Researcher: How does a small protein hold a surface that mixes exposed nonpolar side chains, backbone groups needing hydrogen bonds, and acidic patches? That is the problem at this site on mRNA interferase MazF from Methanococcus maripaludis.

The target is: MFDRWNIYWIDLEPVIGSEQGKKRPSIIISRTELNEILPVLNIIPITTHKNGRIIYPNETLVPIEDTGLKNESIALCHQIRTVDKSRINNKIGTITNPIIQNSILESLKFQLELDSIE

The starting minibinder, 88 residues long, is: RSRGEEALERYLREYRINRADLIEQAESYLDDPDEPRLRLQLDPDASKPPIRVTAYVIRKNERGERELKVINLAFDIERGELVELARQ

This is the structural model for those sequences.
């Protein structure tokens, strides 16, 4: 079941231009209940955080601890994408820390200008 | 309010982190006349301060183009202050 906050390997190809491509760890961000009903999911791709890389307000640091990721990583909320369930590969883990979950949601709100509604 | 927002607020109270104090400190790091905005994130790495801070300003440059000026900081629990994270 593709629950919200689960992390999977997801095949993002094909892509155009600056779209995040390749197979990548990605976070299921759409509502669990809708994931059971709809044929598609909303996901946020993850990339490895390299030393010195600036973390922008539309991005969130995602730790190794309790996530199943091999490396400290960055959730790229500006690359949120709709994917068919057939793109989903092996499960990596789940983000269970509510502080990290909140940070990801705040980054998405920043990207979508939902933080100005407050 | 989500459980994640409540957990973050609990950490801020526990470490006596006040946003106004952080903004004042961030202004000195950005060296920018505009008041910076802050994004706070818990840093789960036990070897680091528990709060990572992204300080930023969105403004128009001299050409009228929007730009996003950003600096990454960490809250040093022992010193009670922000410190700049190293850049490459």
């Amino acid at each position: 079941m593709f629950d919200r906050w689960n992390i999977y390997w997801i095949d993002l190809e094909p892509v155009i231009g600056s779209e995040q491509g390749k197979k990548r760890p990605s976070i299921i961000i759409s509502r669990t209940e809708l994931n059971e009903i709809l044929p598609v999911l909303n996901i946020i791709p993850i990339t490895t955080h390299k030393n010195g890389r600036i973390i922008y307000p539309n991005e969130t640091l995602v730790p190794i601890e309790d996530t199943g990721l091999k490396n400290e990583s960055i959730a790229l909320c500006h690359q949120i994408r709709t994917v068919d369930k057939s793109r989903i590969n092996n499960k990596i883990g789940t983000i269970t820390n509510p502080i990290i979950q909140n940070s990801i949601l705040e980054s998405l709100k920043f990207q979508l200008e939902l933080d100005s509604i407050e | 309010r989500s459980r994640g927002e409540e957990a973050l607020e609990r950490y801020l109270r526990e470490y006596r982190i006040n946003r106004a104090d952080l903004i004042e400190q961030a202004e000195s790091y950005l060296d920018d006349p505009d008041e910076p905005r802050l994004r706070l994130q818990l840093d789960p790495d036990a070897s680091k301060p528990p709060i990572r801070v992204t300080a930023y300003v969105i403004r128009k440059n001299e050409r009228g183009e929007r730009e996003l000026k950003v600096i990454n900081l960490a809250f040093d629990i022992e010193r009670g202050e922000l410190v700049e994270l190293a850049r490459q």

Modeller: Structures and outcomes here both come from computed predictions, with nothing measured in a lab. Each variant is built on and compared with the template, the best design so far. All replacements are in the binder.

Researcher: What does Y56R do? This second-strand tyrosine rests against target P57 and F110.

Modeller: It scores below the template, with no reliable pose. Charged, flexible arginine probably suits those nonpolar rings less than an aromatic side chain does.

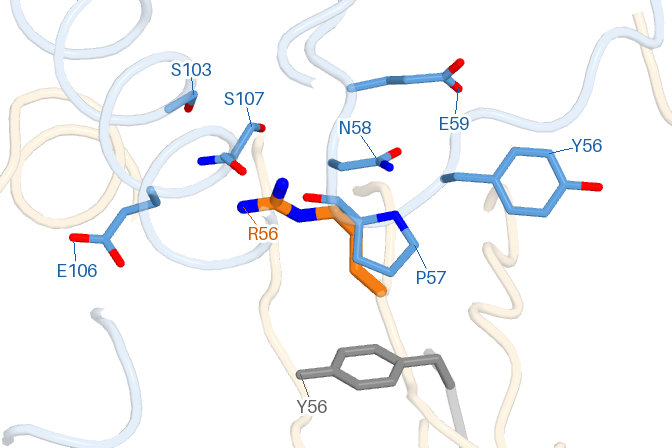
Y56R is overlaid on the template pose near target P57 and E106, with the old side chain gray, the new one orange and target residues blue. Each close-up shows one of several predicted models, with close polar atoms joined by dashes; the text counts only contacts that most of the models share.

Researcher: And R3E, in the first helix, where arginine grazes target P98?

Modeller: The two score about level, so the template stays. Glutamate settles against target P98 and binder Q88 gains a backbone hydrogen bond with target G52, but lost packing at binder I58 and L68 may offset this.

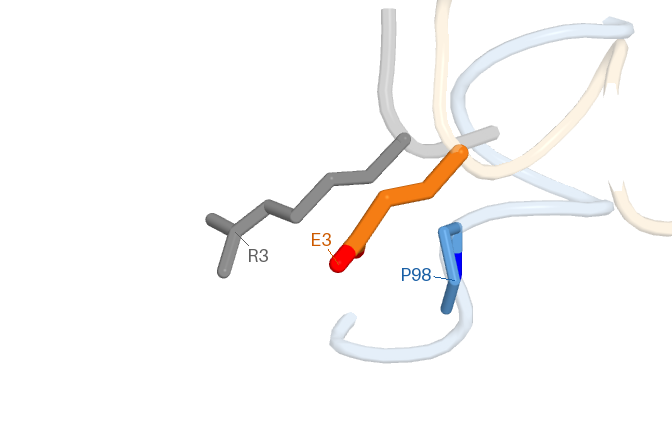
R3E is shown beside target P98.

Researcher: In E5L+Y11D+V70A, binder E5 skims target N102, Y11 has no steady partner, and third-strand V70 lies against target I54 and Y56.

Modeller: That scores below the template and cannot be placed confidently. Alanine may leave a gap in the nonpolar packing, though the helix replacements could also contribute.

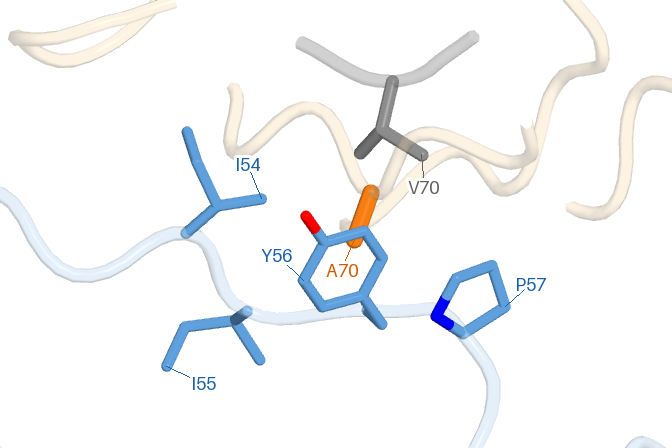
V70A is overlaid on the template pose near target I54 and Y56.

Researcher: What about L40H+N72A? Binder L40 has no steady target contact, while N72 touches target I55 and hydrogen-bonds to its backbone.

Modeller: The pair falls below the template, without a dependable pose. Alanine cannot supply that side-chain hydrogen bond, and histidine might disturb the fold; their effects are not separated.

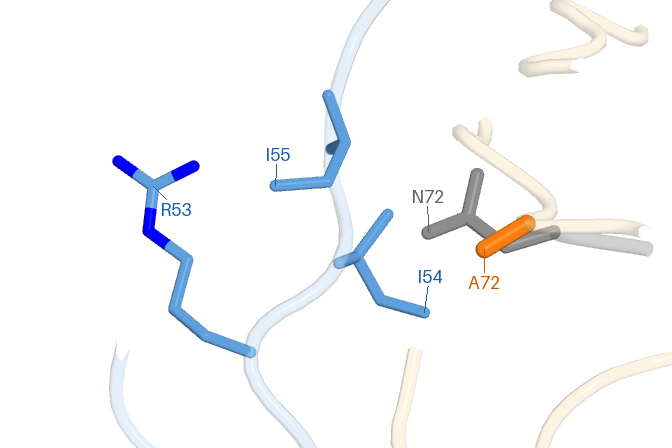
N72A is overlaid on the template pose near target I54 and I55.

Researcher: E5D shortens the glutamate that skims target N102.

Modeller: It scores about even with the template and is not kept. Aspartate makes no steady target contact, suggesting that light touch matters little.

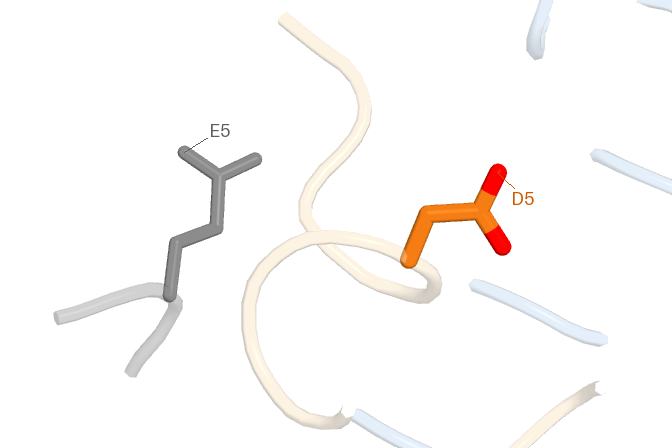
E5D is shown with the template overlaid on the new pose and no target residue close enough to draw.

Researcher: And R3E+R10A? Binder R3 grazes target P98, and R10, in the same helix, has no steady partner.

Modeller: This scores above the template and replaces it. E3 rests on target P98, while A10 stays out of steady contact. Since R3E alone is neutral, R10A seems to help, at least alongside it, but the contacts do not explain why.

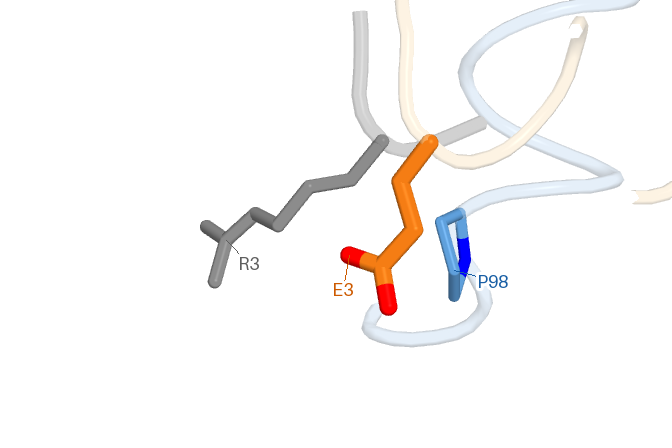
R3E is drawn with target P98.

Researcher: How does S2N+E5H+Q41M fare? Binder S2 hydrogen-bonds to target N102, which E5 now touches while near the like-charged target E106. First-strand Q41 hydrogen-bonds to target S103 and the L61 backbone.

Modeller: Far below the template, with no trustworthy pose. Disrupted hydrogen bonds could contribute, but no single replacement can be blamed.

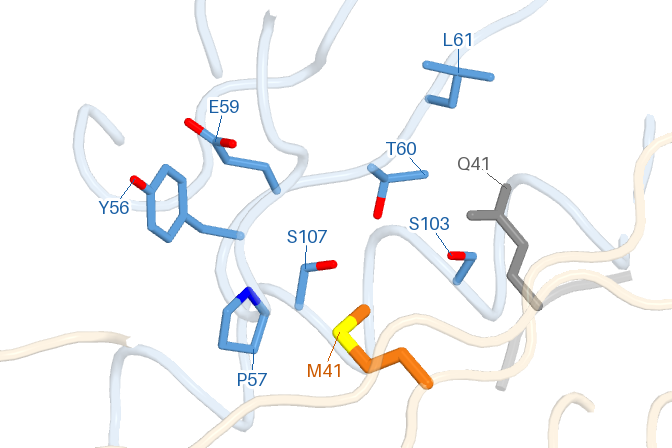
Q41M is overlaid on the template pose near target L61 and S103.

Researcher: R87F changes a tail residue that brushes target G52.

Modeller: The variant scores far below the template, and its placement is uncertain. So faint a contact does not explain the drop.

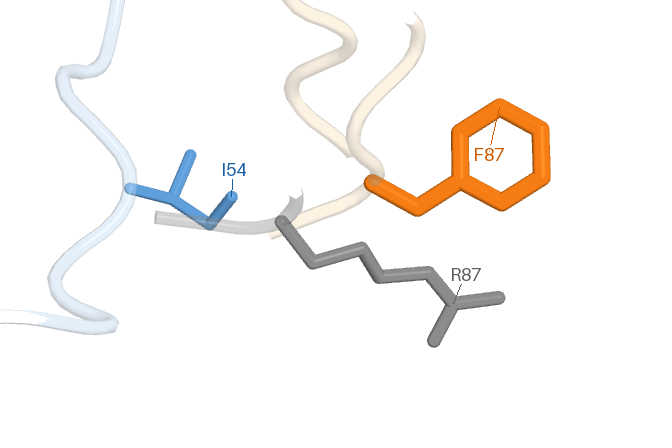
R87F is overlaid on the template pose near target I54.

Researcher: With E3N+R52T, binder E3 starts against target P98, and second-strand R52 lightly touches target I55 and L61.

Modeller: It lands far below the template, lacking a reliable pose. Position 3 accepts both arginine and glutamate, so suspicion leans toward R52T, without proof.

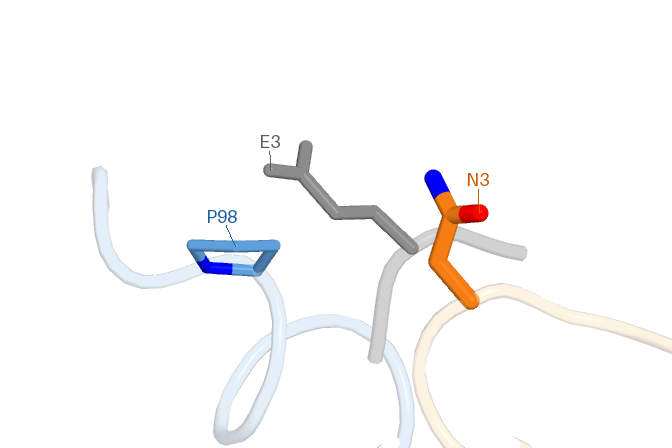
E3N is shown next to target P98.

Researcher: What of Q88N? The terminal glutamine lies against target G52.

Modeller: It scores above the template and is carried forward. Asparagine only brushes target I54 and Y56. The shorter amide may sit more easily beside that loop, though these contacts offer little explanation.

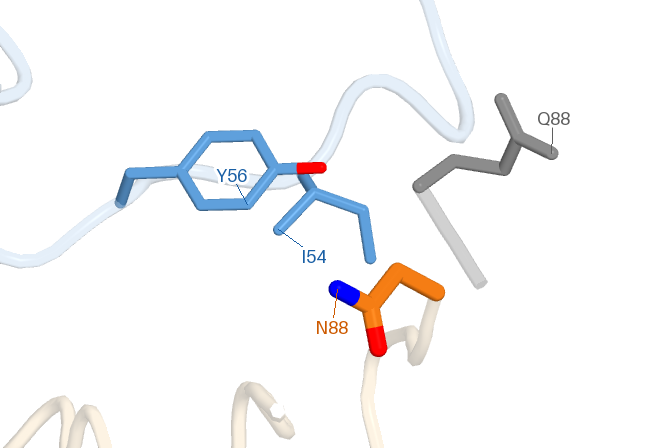
Q88N is shown near target I54 and Y56, with the earlier binder overlaid on the new pose.

Researcher: Take R52G+Y56F+A86V. Binder R52 leans on target L61, Y56 covers target P57 and F110, and A86 grazes target G52 and I54.

Modeller: Together they score far below the template, and no clear pose emerges. Phenylalanine keeps the ring, whereas glycine removes a side chain and may loosen the strand, making it a plausible but unconfirmed cause.

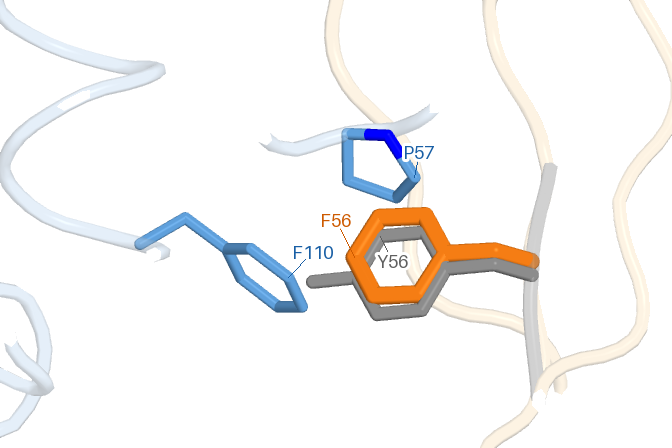
Y56F is shown with target P57 and F110.

Researcher: And G4V+K48R+R52M? Binder G4 skims target P98, I99 and N102, loop residue K48 forms a salt bridge with target E72, and R52 meets target L61.

Modeller: This combination scores below the template. V4 contacts target I99 and N102, R48 keeps the bridge, and M52 meets target I55 and L61. However, binder S2 loses its hydrogen bond and Q41 its packing against target S103, so added bulk may shift the fit.

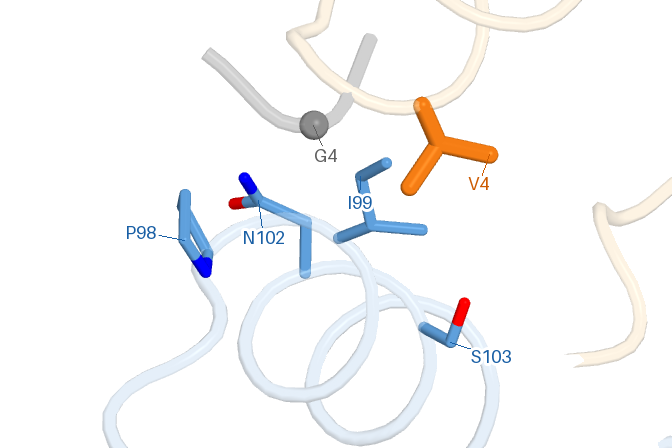
G4V is shown among target P98, I99 and N102.

Researcher: N72V replaces the amide that hydrogen-bonds to the backbone of target I55.

Modeller: That alone scores far below the template. Valine scarcely reaches target I54 and I55, and binder Q41's backbone bond and K48's salt bridge also disappear. Asparagine probably holds the sheet in position through a bond that valine's side chain cannot make.

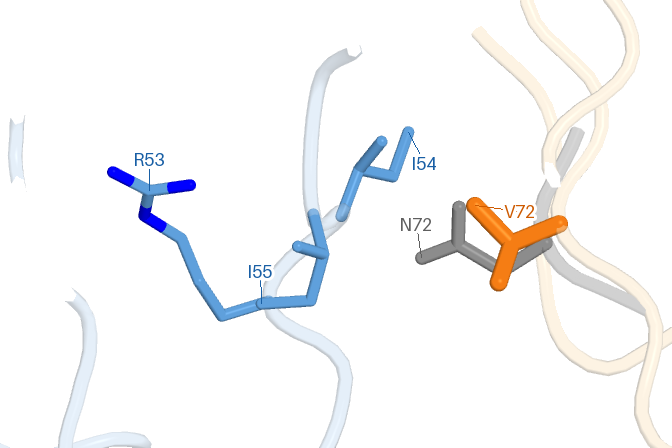
N72V is shown beside target R53, I54 and I55.

Researcher: What about L42K+Y56P? Binder L42 touches target I99, and Y56 sits on target P57 and F110.

Modeller: The result is far below the template, with no convincing pose. Either could hurt: lysine brings charge to a nonpolar contact, and proline removes an aromatic ring and interrupts strand hydrogen bonding.

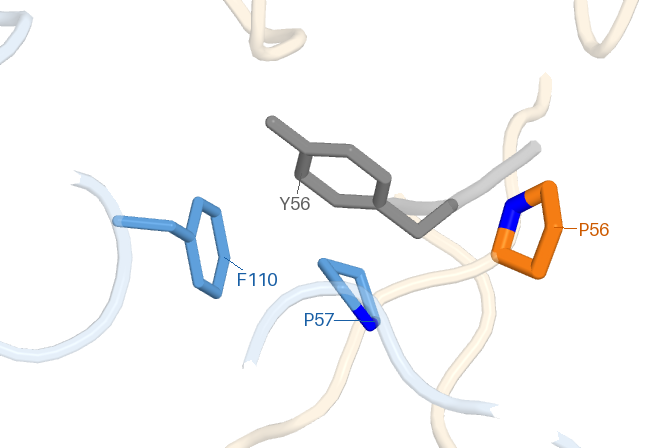
Y56P is drawn with target P57 and F110.

Researcher: G4E+K48H+R52V alters the glycine near target P98, I99 and N102, the lysine paired with target E72, and the arginine on target L61.

Modeller: It scores far below the template and has no settled placement. Glutamate may crowd the target helix, and mostly neutral histidine would probably weaken the salt bridge. Valine's share is unknown.

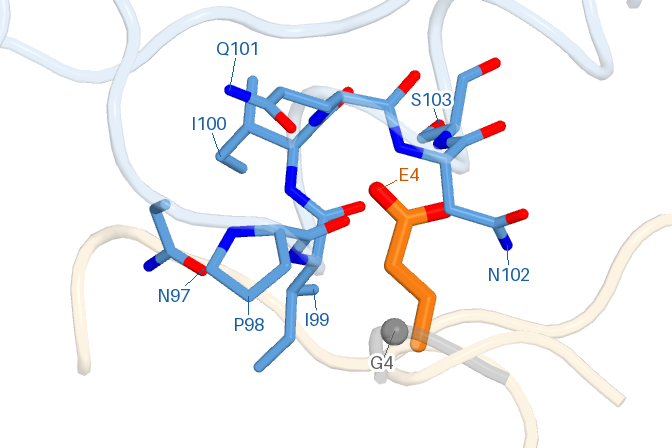
G4E is overlaid on the template pose near target P98, I99 and N102.

Researcher: And E5K+R39S+Q41F? Binder E5 lies near target E106. R39 touches that glutamate and hydrogen-bonds to target S107 and the P57 backbone, while Q41 touches target S103 and bonds to the L61 backbone.

Modeller: This set falls far below the template, its pose unresolved. Serine is probably too short to span arginine's partners, though the other replacements may matter too.

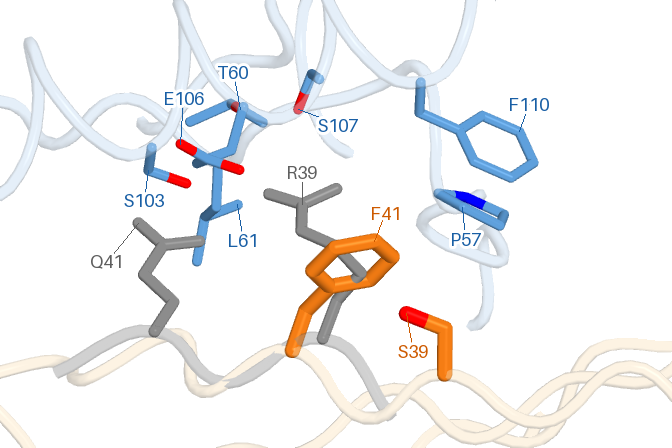
Q41F and R39S are overlaid on the template pose near target P57, L61 and S107.

Researcher: What happens with Q41M+L42V+Y56W? Binder Q41 meets target S103 and the L61 backbone, L42 touches target I99, and Y56 covers target P57 and F110.

Modeller: It scores far above the template and takes its place. M41 nestles against target I55, T60 and L61, while V42 and W56 keep their positions' partners. Binder L8 and Y11 now reach target I99, although S2 loses its hydrogen bond and P44 leaves target I100. Broader nonpolar packing probably outweighs the losses. No replacement earns sole credit, and Q41M also appears in a variant that scores far below its template.

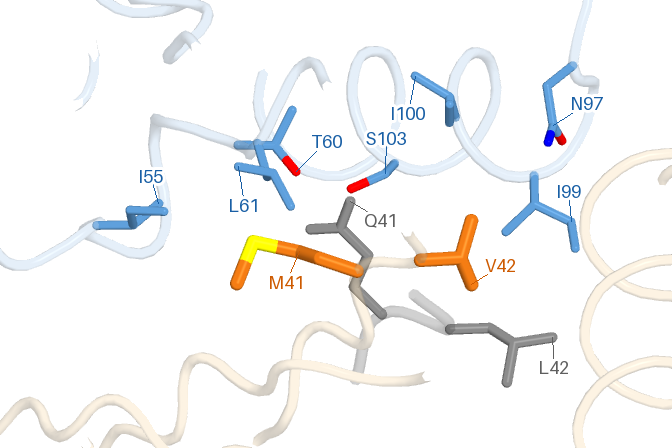
Q41M and L42V are shown with target I55, T60, L61 and I99.

Researcher: Which design is best overall?

Modeller: The one carrying R3E+R10A+Q41M+L42V+Y56W+Q88N, which scores far above the start and has a confidently predicted interface: RSEGEEALEAYLREYRINRADLIEQAESYLDDPDEPRLRLMVDPDASKPPIRVTAWVIRKNERGERELKVINLAFDIERGELVELARN

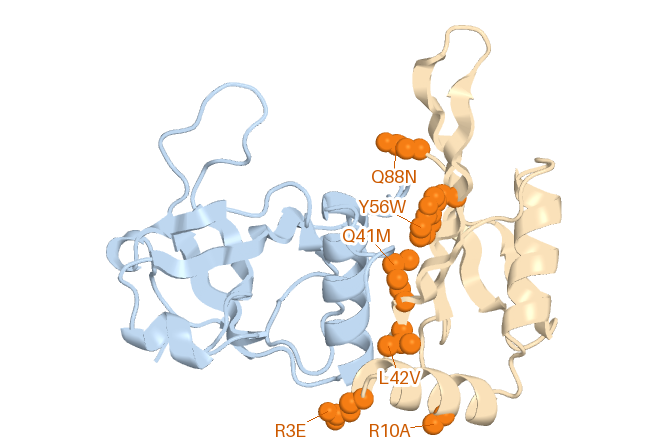
The whole final complex shows the target in pale blue, the binder in pale orange and side chains changed from the start as orange spheres.

Researcher: What does this target want from a binder?

Modeller: The predictions favor a sheet with a largely nonpolar face: an aromatic at binder position 56 over target P57 and F110, supported by binder I58 and L68, with V70 against target I54 and Y56. Methionine at 41 suits target I55 and L61 when accompanied by binder V42 and W56. Binder A7, L8, Y11 and V42 gather around target I99.

They also favor precise polar anchors: binder N72 on the target I55 backbone, R39 spanning target S107 and the P57 backbone, K48 and R52 pairing with target E72, and R37 with target D115. They disfavor arginine at binder position 56, valine at 72 and phenylalanine at 87. Replacing binder R39 or R52 also looks risky, though that evidence comes only from combined replacements.